# Redesigning an antibody Fv against a DUF4404 family protein

The target is a DUF4404 family protein from Actinomadura geliboluensis: MVENFNFHGQTTFINRPVDTVIQDFQNTHSALAGQEHLAELLRLVLSSADLPDEDKEEAANVIQGVAVDLDRAEPDQAAAKTKLEMLRTGLAQAADIAGPASTILASILGALGA

The starting antibody Fv is: VH: QVQLQQSGADLVRPGASVKLSCTASGFIFVFGQMHWVKQRPEQGLEWIGRIDIADGDTKYAPKFQDKATLTADTSSNTAYLQLSSLTSEDTAVYYCGRGSTIRSWGQGTTLTVSS VL: DIVMTQSQKLMSTSVGDRVSITCKASQIVNDNVAWYQQKPGQSPKPLIYLASNRNTGVPDRFTGSGSGTDFTLTINNVQSDDLADYFCLQLYSEPYTFGAGTKLELK

Co-folded model of the target and the binder:
Amino acid sequence: MVENFNFHGQTTFINRPVDTVIQDFQNTHSALAGQEHLAELLRLVLSSADLPDEDKEEAANVIQGVAVDLDRAEPDQAAAKTKLEMLRTGLAQAADIAGPASTILASILGALGA
Amino acid sequence: QVQLQQSGADLVRPGASVKLSCTASGFIFVFGQMHWVKQRPEQGLEWIGRIDIADGDTKYAPKFQDKATLTADTSSNTAYLQLSSLTSEDTAVYYCGRGSTIRSWGQGTTLTVSS
Amino acid sequence: DIVMTQSQKLMSTSVGDRVSITCKASQIVNDNVAWYQQKPGQSPKPLIYLASNRNTGVPDRFTGSGSGTDFTLTINNVQSDDLADYFCLQLYSEPYTFGAGTKLELK
Repeated sequence: MVENFNFHGQTTFINRPVDTVIQDFQNTHSALAGQEHLAELLRLVLSSADLPDEDKEEAANVIQGVAVDLDRAEPDQAAAKTKLEMLRTGLAQAADIAGPASTILASILGALGA
Repeated sequence: QVQLQQSGADLVRPGASVKLSCTASGFIFVFGQMHWVKQRPEQGLEWIGRIDIADGDTKYAPKFQDKATLTADTSSNTAYLQLSSLTSEDTAVYYCGRGSTIRSWGQGTTLTVSS
Repeated sequence: DIVMTQSQKLMSTSVGDRVSITCKASQIVNDNVAWYQQKPGQSPKPLIYLASNRNTGVPDRFTGSGSGTDFTLTINNVQSDDLADYFCLQLYSEPYTFGAGTKLELK
């Protein structure tokens, strides 16, 4: 029984300036170790020319969910790893960002002991 | 262009099972949730459940917990709704819908359960 | 389960009118409400997501508003093409639930 982060307080990312979205993300997760890699990934996703807008929204929501999972008082690493694997599989299909996204995801997964 | 193509109309007997399909194109299938919705004139629209495509995790409305089974096949970009122990109450139009905000819908599949 | 109540089952209107279709949630759902238009024999057409955002291709005369428990779909300058059923949906808490619908017809 996994809570779906998309149904609570969901925010559309597509009609906002990318720099603003990234700054808000970094401010929200300022205490999370490694959040800068998630912020880099979020920037790649939102700036992609190859991802349709709905895919950008879904991927951004998953990235936000990873940050929330890890920023809990008791971090949920299993849930975060599941979301990171989803991102790895899906972002491999976005030609313009697949390489950089794979590198960032490998770094994040490695830090979690994956 | 986002497209959800559902399987054709079906006529089945009570007690049987049926598997309805929804094939996706124009978006990255693994990022989505796929939702299923039942529509009957007197009951309106009812959310059956959803499947998270990447890990196969499912959630069902309690009414459908023992009726419906949701699956997905990422190799064919197809989600499935299986309905078991069919009765006349299962006669309806069934829709698939994609994403956390359900902004794409299939064309619907009419299921008729009749002796 | 969250009950979504559309108190108007049927609304009669004329071309050019402004109509407001309401939807009330039985508990707070923030802005996690969508609106759909449905014509006979067709699938629901997405109009509004997250209470107030128009989906691509939806004319400016459709406006969503509200938050918390009270939501409104407003149609300005009603056209004959707008005669349809309109449903709200809460996407806040599973199981997700629809309103019973409001039929808009010409008087």

Numbering is sequential along each chain, not by an antibody scheme. All structures and binding outcomes here are computed predictions, and none comes from an assay.

The site is mostly helical. One stretch of the target presents acidic Glu54, Asp55 and Glu58, another presents Met86, Leu87, Gly90 and Gln93, and a loop contributes His8. Initially, heavy-chain Ile28, Phe31 and Ala54 pack against the helices, while heavy-chain Arg98, Ser100 and Arg103 meet the acids. Each round alters the best design so far, called the parent sequence.

Round 1. There is reason to expect that heavy-chain p.Ile28Leu with light-chain p.Ser93Thr weakens binding. In CDR-H1, Ile28 packs against target Asp55, Gly90 and Gln93 and makes a backbone hydrogen bond to Asp55. Leucine keeps the packing, but the bond disappears and the pose shifts, perhaps because its side chain branches differently. Light-chain position 93 has no steady contact either way. Neither change is kept.

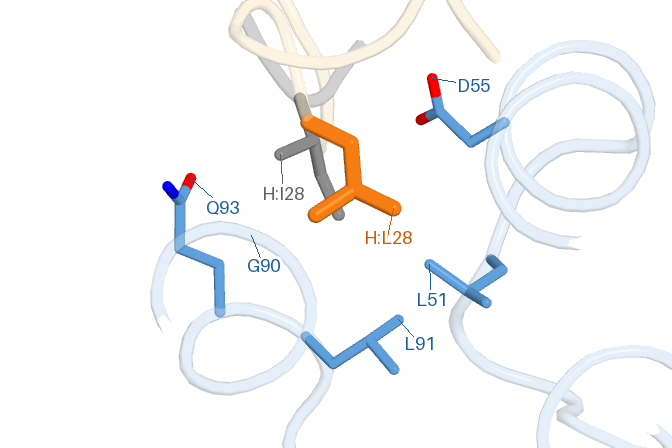
Heavy-chain p.Ile28Leu near target Asp55, Gly90 and Gln93, with the old side chain gray, the new one orange and target residues blue. In every panel, a dashed line is a polar contact in that particular model; the discussion ignores those that don't recur across predictions.

Round 2. With heavy-chain p.Gly99Asn and light-chain p.Asn32Ser, p.Leu91Glu and p.Ser93Thr, the binder is predicted to hold the target less firmly. In CDR-H3, Asn99 gains a hydrogen bond to target Glu54 and packs against Glu58, but neighbouring Ser100 loses its hydrogen bonds to Glu58, possibly a poor trade. The new light-chain residues make little or no contact. The parent sequence stands.

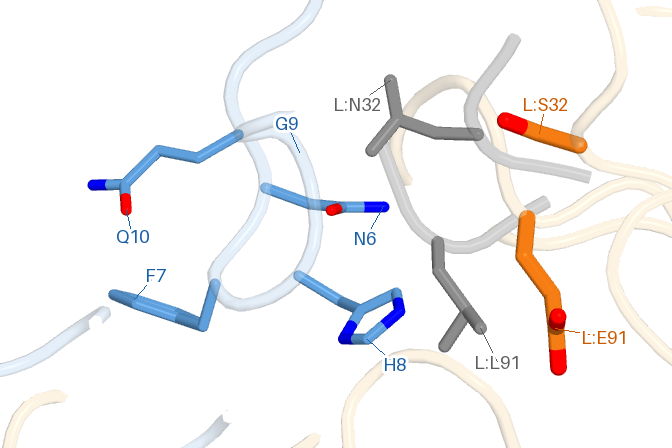
Light-chain p.Asn32Ser and p.Leu91Glu, with target residues Asn6 through Gln10.

Round 3. Carrying heavy-chain p.Gln33Phe and light-chain p.Asn32Arg, the modelled complex appears about as stable as the parent's. Heavy-chain position 33 has no steady contact before or after, and light-chain Arg32 loses asparagine's faint touch on the target's His8 to Gln10 loop. The pose shifts, bringing heavy-chain Val2 against target Pro52. The pair is not retained.

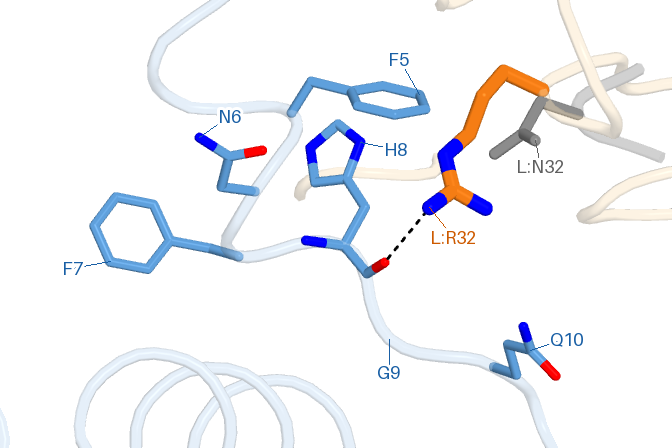
Light-chain p.Asn32Arg, with target residues Phe5 through Gln10.

Round 4. Heavy-chain p.Ile28Phe and p.Phe31Tyr with light-chain p.Tyr92Leu and p.Ser93Arg are a large predicted loss for binding. The variant cannot be placed reliably, so its contacts are unknown. The parent's heavy-chain Phe31 lies against a largely nonpolar patch including target Ala59, Leu87 and Leu91, which may resist an added hydroxyl, and a ring at position 28 may crowd target Gly90. No single change can be blamed, and all are discarded.

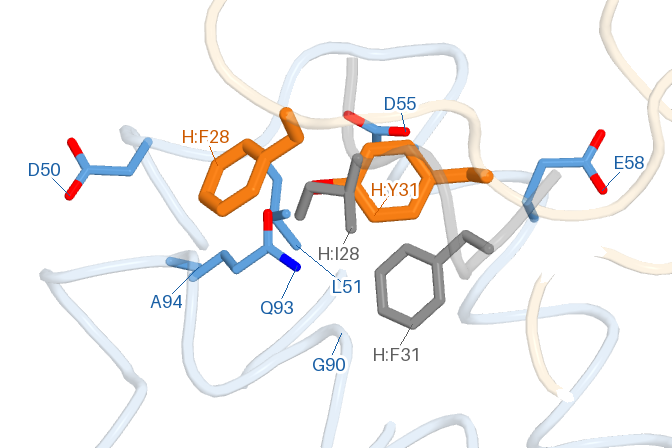
Heavy-chain p.Phe31Tyr and p.Ile28Phe, overlaid on the parent's pose near target Asp55, Glu58 and Gly90.

Round 5. Heavy-chain p.Ile28Arg, on its own, can be expected to weaken binding. A positive charge near target Asp55 looks attractive, yet Arg28 loses isoleucine's packing and backbone bond there, keeping only Gly90 and Gln93. The pose shifts, and heavy-chain Arg98 loses its salt bridge to target Glu54. A compact side chain seems to seat this loop better, and Ile28 stays.

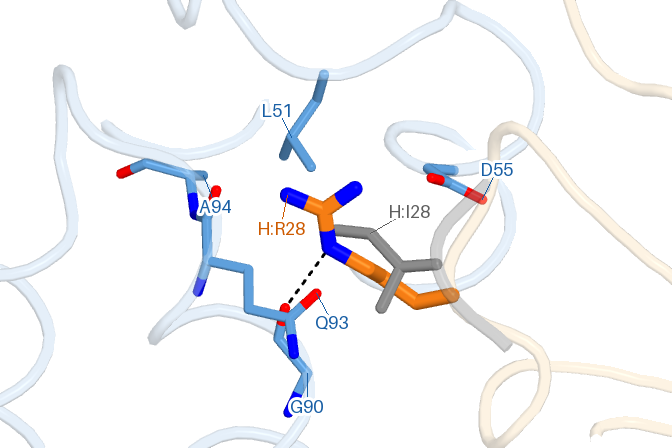
Heavy-chain p.Ile28Arg near target Asp55, Gly90 and Gln93.

Round 6. With heavy-chain p.Ile28Arg and light-chain p.Asn32Tyr, p.Leu50Thr and p.Tyr96Met, the binder's predicted grip loosens. Arg28 now only grazes target Pro52 and Asp55, the pose moves, and heavy-chain Ala54 leaves target Met86. The light chain offers little in return: Tyr32 brushes target Phe5, while positions 50 and 96 still lack steady contacts. Nothing is carried forward.

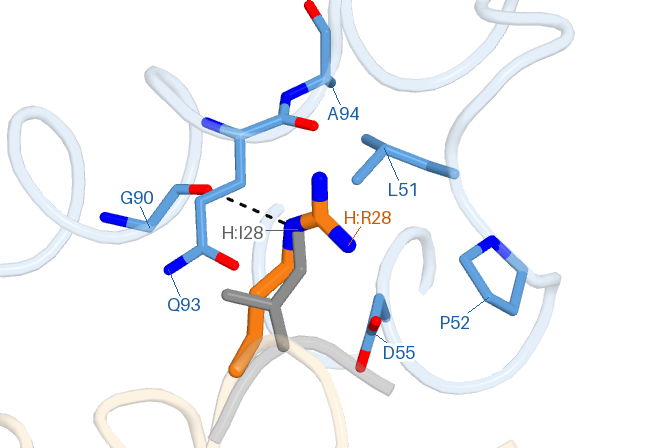
Heavy-chain p.Ile28Arg, with target Leu51, Pro52, Asp55 and Gln93.

Round 7. Carrying heavy-chain p.Phe31Ile and light-chain p.Asn32Arg, the complex is predicted to be more stable than the parent's. The smaller Ile31 keeps hydrophobic packing on target Ala59 and Leu87 but gives up Glu58, Gly90 and Leu91. In CDR-L1, Arg32 now hydrogen-bonds to the backbone of target Gln10, and light-chain Leu50 settles against target Thr12. Arg32 found no partner in round 3, so its reach may depend on the accompanying change. Both enter the parent sequence.

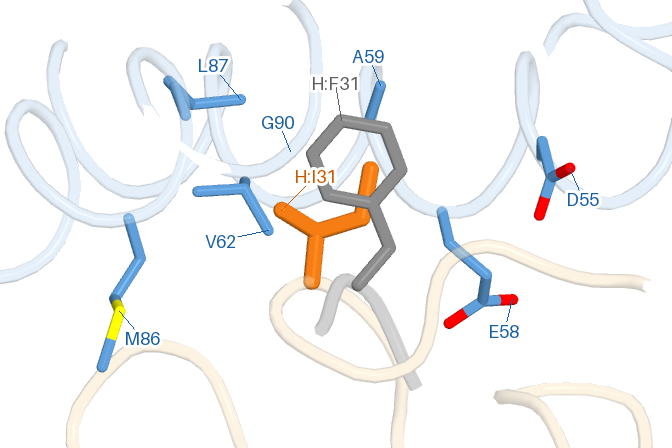
Heavy-chain p.Phe31Ile among target Glu58, Ala59, Leu87 and Gly90.

Round 8. Light-chain p.Tyr92Asn is a predicted gain for binding. This CDR-L3 tyrosine now only skims target Phe7 and His8, and asparagine is similarly tenuous against Gln10. Such faint contacts do not explain the improvement. Asn92 is carried forward.

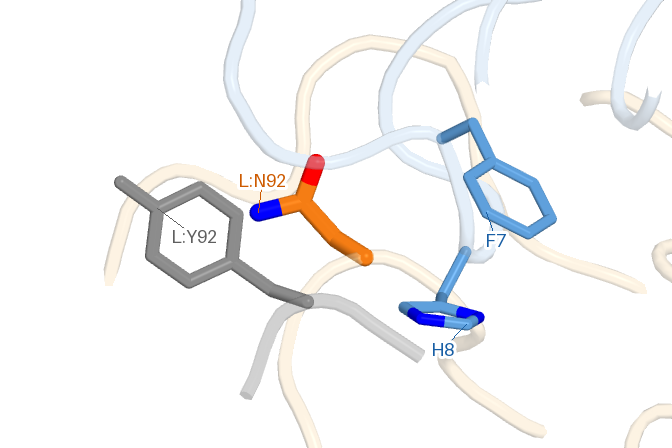
Light-chain p.Tyr92Asn beside target Phe7 and His8.

Round 9. There is reason to expect that heavy-chain p.Ile28Arg with p.Val30Tyr makes binding much weaker. Arg28 trades isoleucine's packing and backbone bond for glancing contacts, while Tyr30 keeps target Thr89 but loses valine's contact with Met86. The pose shifts and, as in round 5, heavy-chain Arg98 separates from target Glu54. Disturbing CDR-H1 apparently unsettles CDR-H3 too. Both changes are dropped.

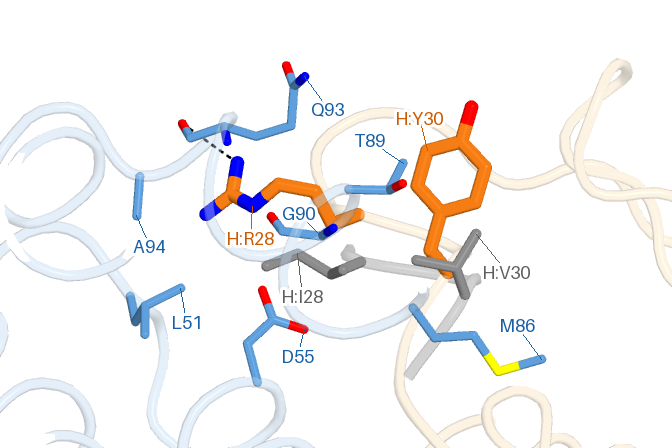
Heavy-chain p.Ile28Arg and p.Val30Tyr, with target Asp55, Met86, Thr89 and Gly90.

Round 10. With heavy-chain p.Gly32Gln and p.Asp55Glu, the modelled binder holds the target about as firmly as before. Gln32 adds a hydrogen bond to target Asp55 and packing on Glu58. In CDR-H2, Glu55 preserves aspartate's salt bridge to target Lys83, but the longer acid approaches the like charge of target Asp69. Heavy-chain Ile31 swaps target Leu87 for Glu58, and light-chain Tyr49 leaves target Ile14. Gains and costs may cancel, and the parent sequence stays.

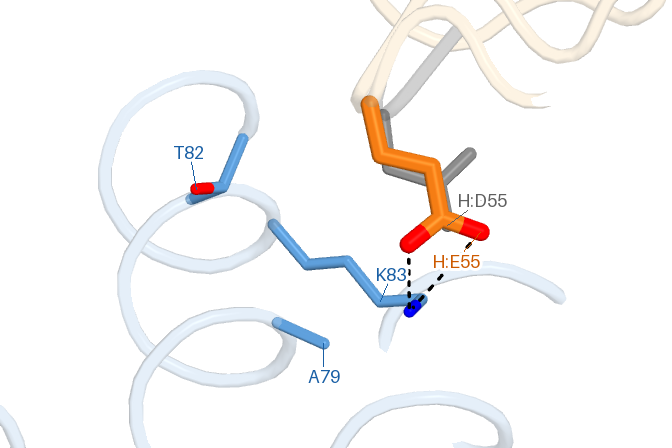
Heavy-chain p.Asp55Glu near target Ala79, Thr82 and Lys83.

Round 11. Carrying heavy-chain p.Phe27Tyr, the computed complex appears more stable than the parent's. Either ring makes only marginal contact with target Asp55, and the new hydroxyl gains no steady partner on the target, so the contacts leave this result unexplained. Tyr27 joins the parent sequence.

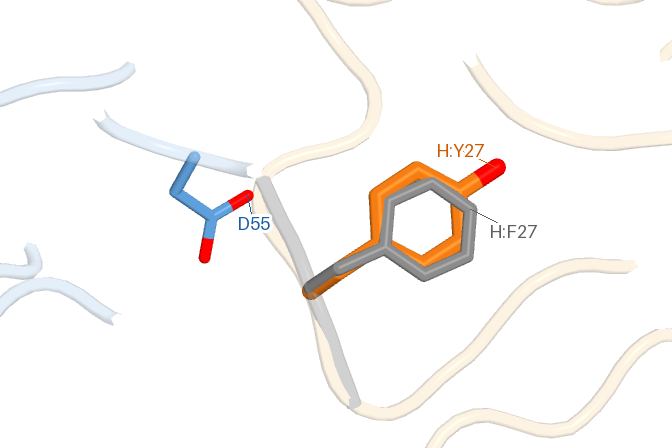
Heavy-chain p.Phe27Tyr beside target Asp55.

Round 12. Heavy-chain p.Asp52Asn, p.Ala54Tyr, p.Ser100His and p.Thr101Ile together are a predicted gain for binding. Asn52 loses a faint contact with the target loop. Tyr54 extends alanine's packing on target Val62 and Met86 to Lys83. His100 preserves serine's hydrogen bonds to target Glu58 and packs against Gln10, Glu58 and Asn61. Ile101, more hydrophobic than threonine, rests on target Ile14 and Glu57. Elsewhere, heavy-chain Gln33 makes a backbone bond to target Glu58, and light-chain Arg32 bonds to target Thr12 and pairs with Glu57. Fuller packing plausibly outweighs the losses, which include heavy-chain Arg103's salt bridge to target Glu54. All four changes are kept, with none isolated as the cause.

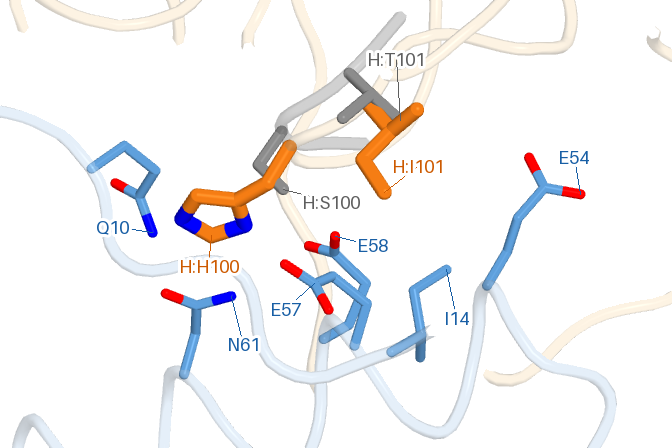
Heavy-chain p.Ser100His and p.Thr101Ile, with target Gln10, Ile14, Glu57, Glu58 and Asn61.

Round 13. Heavy-chain p.Ala54Tyr now gives way to p.Tyr54Arg, which is expected to make binding far weaker. No reliable pose emerges. Tyr54 lies against target Val62, Lys83 and Met86, so arginine would presumably bring a positive charge onto a greasy surface beside a lysine. Since alanine also packs here, charge is a likelier problem than the missing ring. Tyr54 remains.

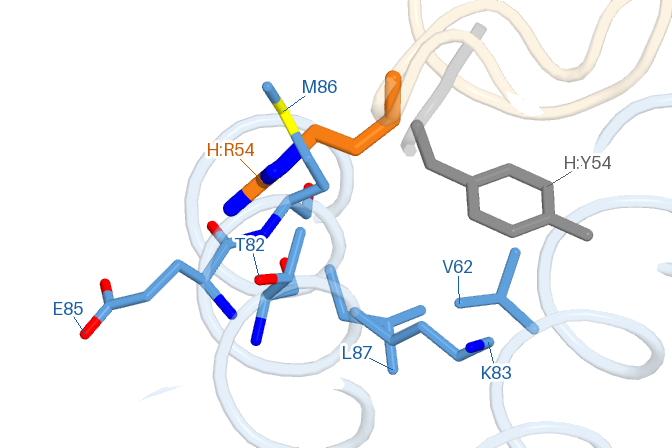
Heavy-chain p.Tyr54Arg, overlaid on the parent's pose near target Val62, Lys83 and Met86.

Round 14. With heavy-chain p.Arg98Gly and light-chain p.Leu91Phe, the binder is predicted to hold the target far less firmly, and its position becomes uncertain. Glycine cannot replace Arg98's salt bridges to target Glu54 and Asp55, whereas light-chain Leu91 only grazes target Gln10. The missing arginine is the likelier cause, though the added ring could contribute. Both changes are discarded.

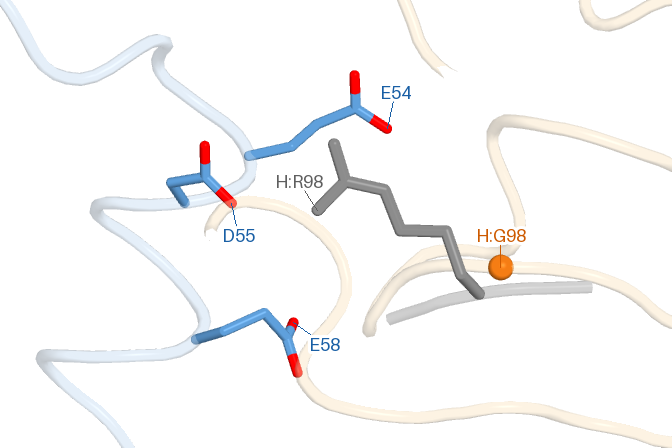
Heavy-chain p.Arg98Gly, overlaid on the parent's pose near target Glu54, Asp55 and Glu58.

Round 15. Carrying heavy-chain p.Arg103Lys and light-chain p.Tyr49Leu, the modelled complex appears less stable than the parent's. Lys103 still packs on target Glu54, but framework Leu49 loses tyrosine's light touch on target Ile14 and Asn15. Heavy-chain Val30 regains target Met86, yet heavy-chain Ile101 leaves target Ile14 and Glu57, and light-chain Arg32 loses its salt bridge. The original residues may support these neighbours, and both stay.

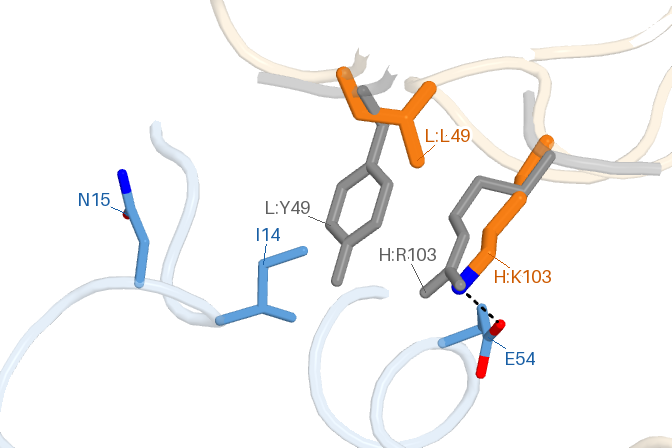
Heavy-chain p.Arg103Lys and light-chain p.Tyr49Leu, with target Ile14, Asn15 and Glu54.

Round 16. Light-chain p.Asn92Tyr is predicted to be roughly binding-neutral. Both residues make a backbone-to-backbone hydrogen bond with target Gln10, and tyrosine adds packing and a hydrogen bond at Gly9 without evident benefit. Asparagine's advantage in round 8 therefore seems to depend on the surrounding sequence. Asn92 stays.

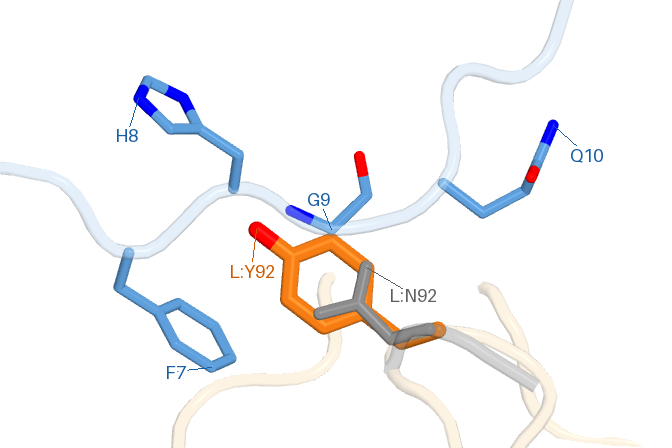
Light-chain p.Asn92Tyr, with target Phe7, His8, Gly9 and Gln10.

The best design is that of round 12, which has a confidently modelled interface and is predicted to bind far better than the start. It carries heavy-chain p.Phe27Tyr, p.Phe31Ile, p.Asp52Asn, p.Ala54Tyr, p.Ser100His and p.Thr101Ile, plus light-chain p.Asn32Arg and p.Tyr92Asn.

Its sequence is: VH: QVQLQQSGADLVRPGASVKLSCTASGYIFVIGQMHWVKQRPEQGLEWIGRINIYDGDTKYAPKFQDKATLTADTSSNTAYLQLSSLTSEDTAVYYCGRGHIIRSWGQGTTLTVSS VL: DIVMTQSQKLMSTSVGDRVSITCKASQIVNDRVAWYQQKPGQSPKPLIYLASNRNTGVPDRFTGSGSGTDFTLTINNVQSDDLADYFCLQLNSEPYTFGAGTKLELK

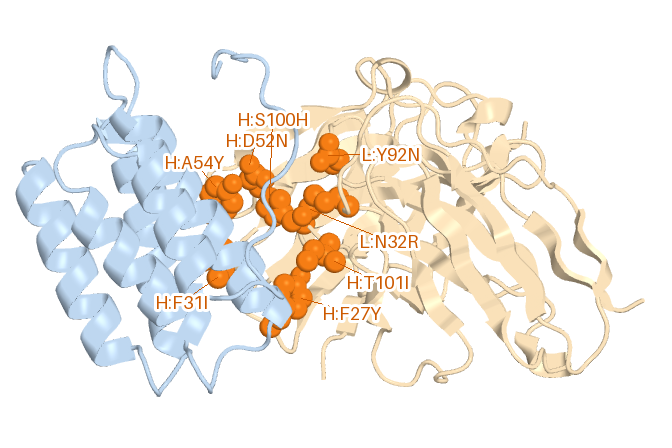
The whole final complex, with the target pale blue, the binder pale orange and side chains that differ from the start as orange spheres.

For this target, the predictions favor charge pairing at the acidic helix with close packing around it. In the heavy chain, that means Arg98 against target Glu54 and Asp55, a hydrogen-bonding residue such as His100 at target Glu58, and an acid at position 55 for target Lys83. The favored packing comes from heavy-chain Ile28 at target Asp55, Gly90 and Gln93, Ile31 at Ala59, Tyr54 at Val62 and Met86, and Ile101 at Ile14, although the last three arrive with other changes. Heavy-chain Tyr27 is also favored, for unclear reasons.

In the light chain, the predictions favor a long, positive Arg32 reaching target Thr12 and Glu57, hydrophobic Leu50 against Thr12 and Ile14, and polar Asn53 at Asn15. Position 92 bonds through its backbone and finally accepts asparagine or tyrosine. The models disfavor arginine at heavy-chain positions 28 and 54, as well as every tested combination that replaces heavy-chain Ile28, Arg98 or Arg103. New contacts appear to be worth little when they displace the bonds that already hold the pose.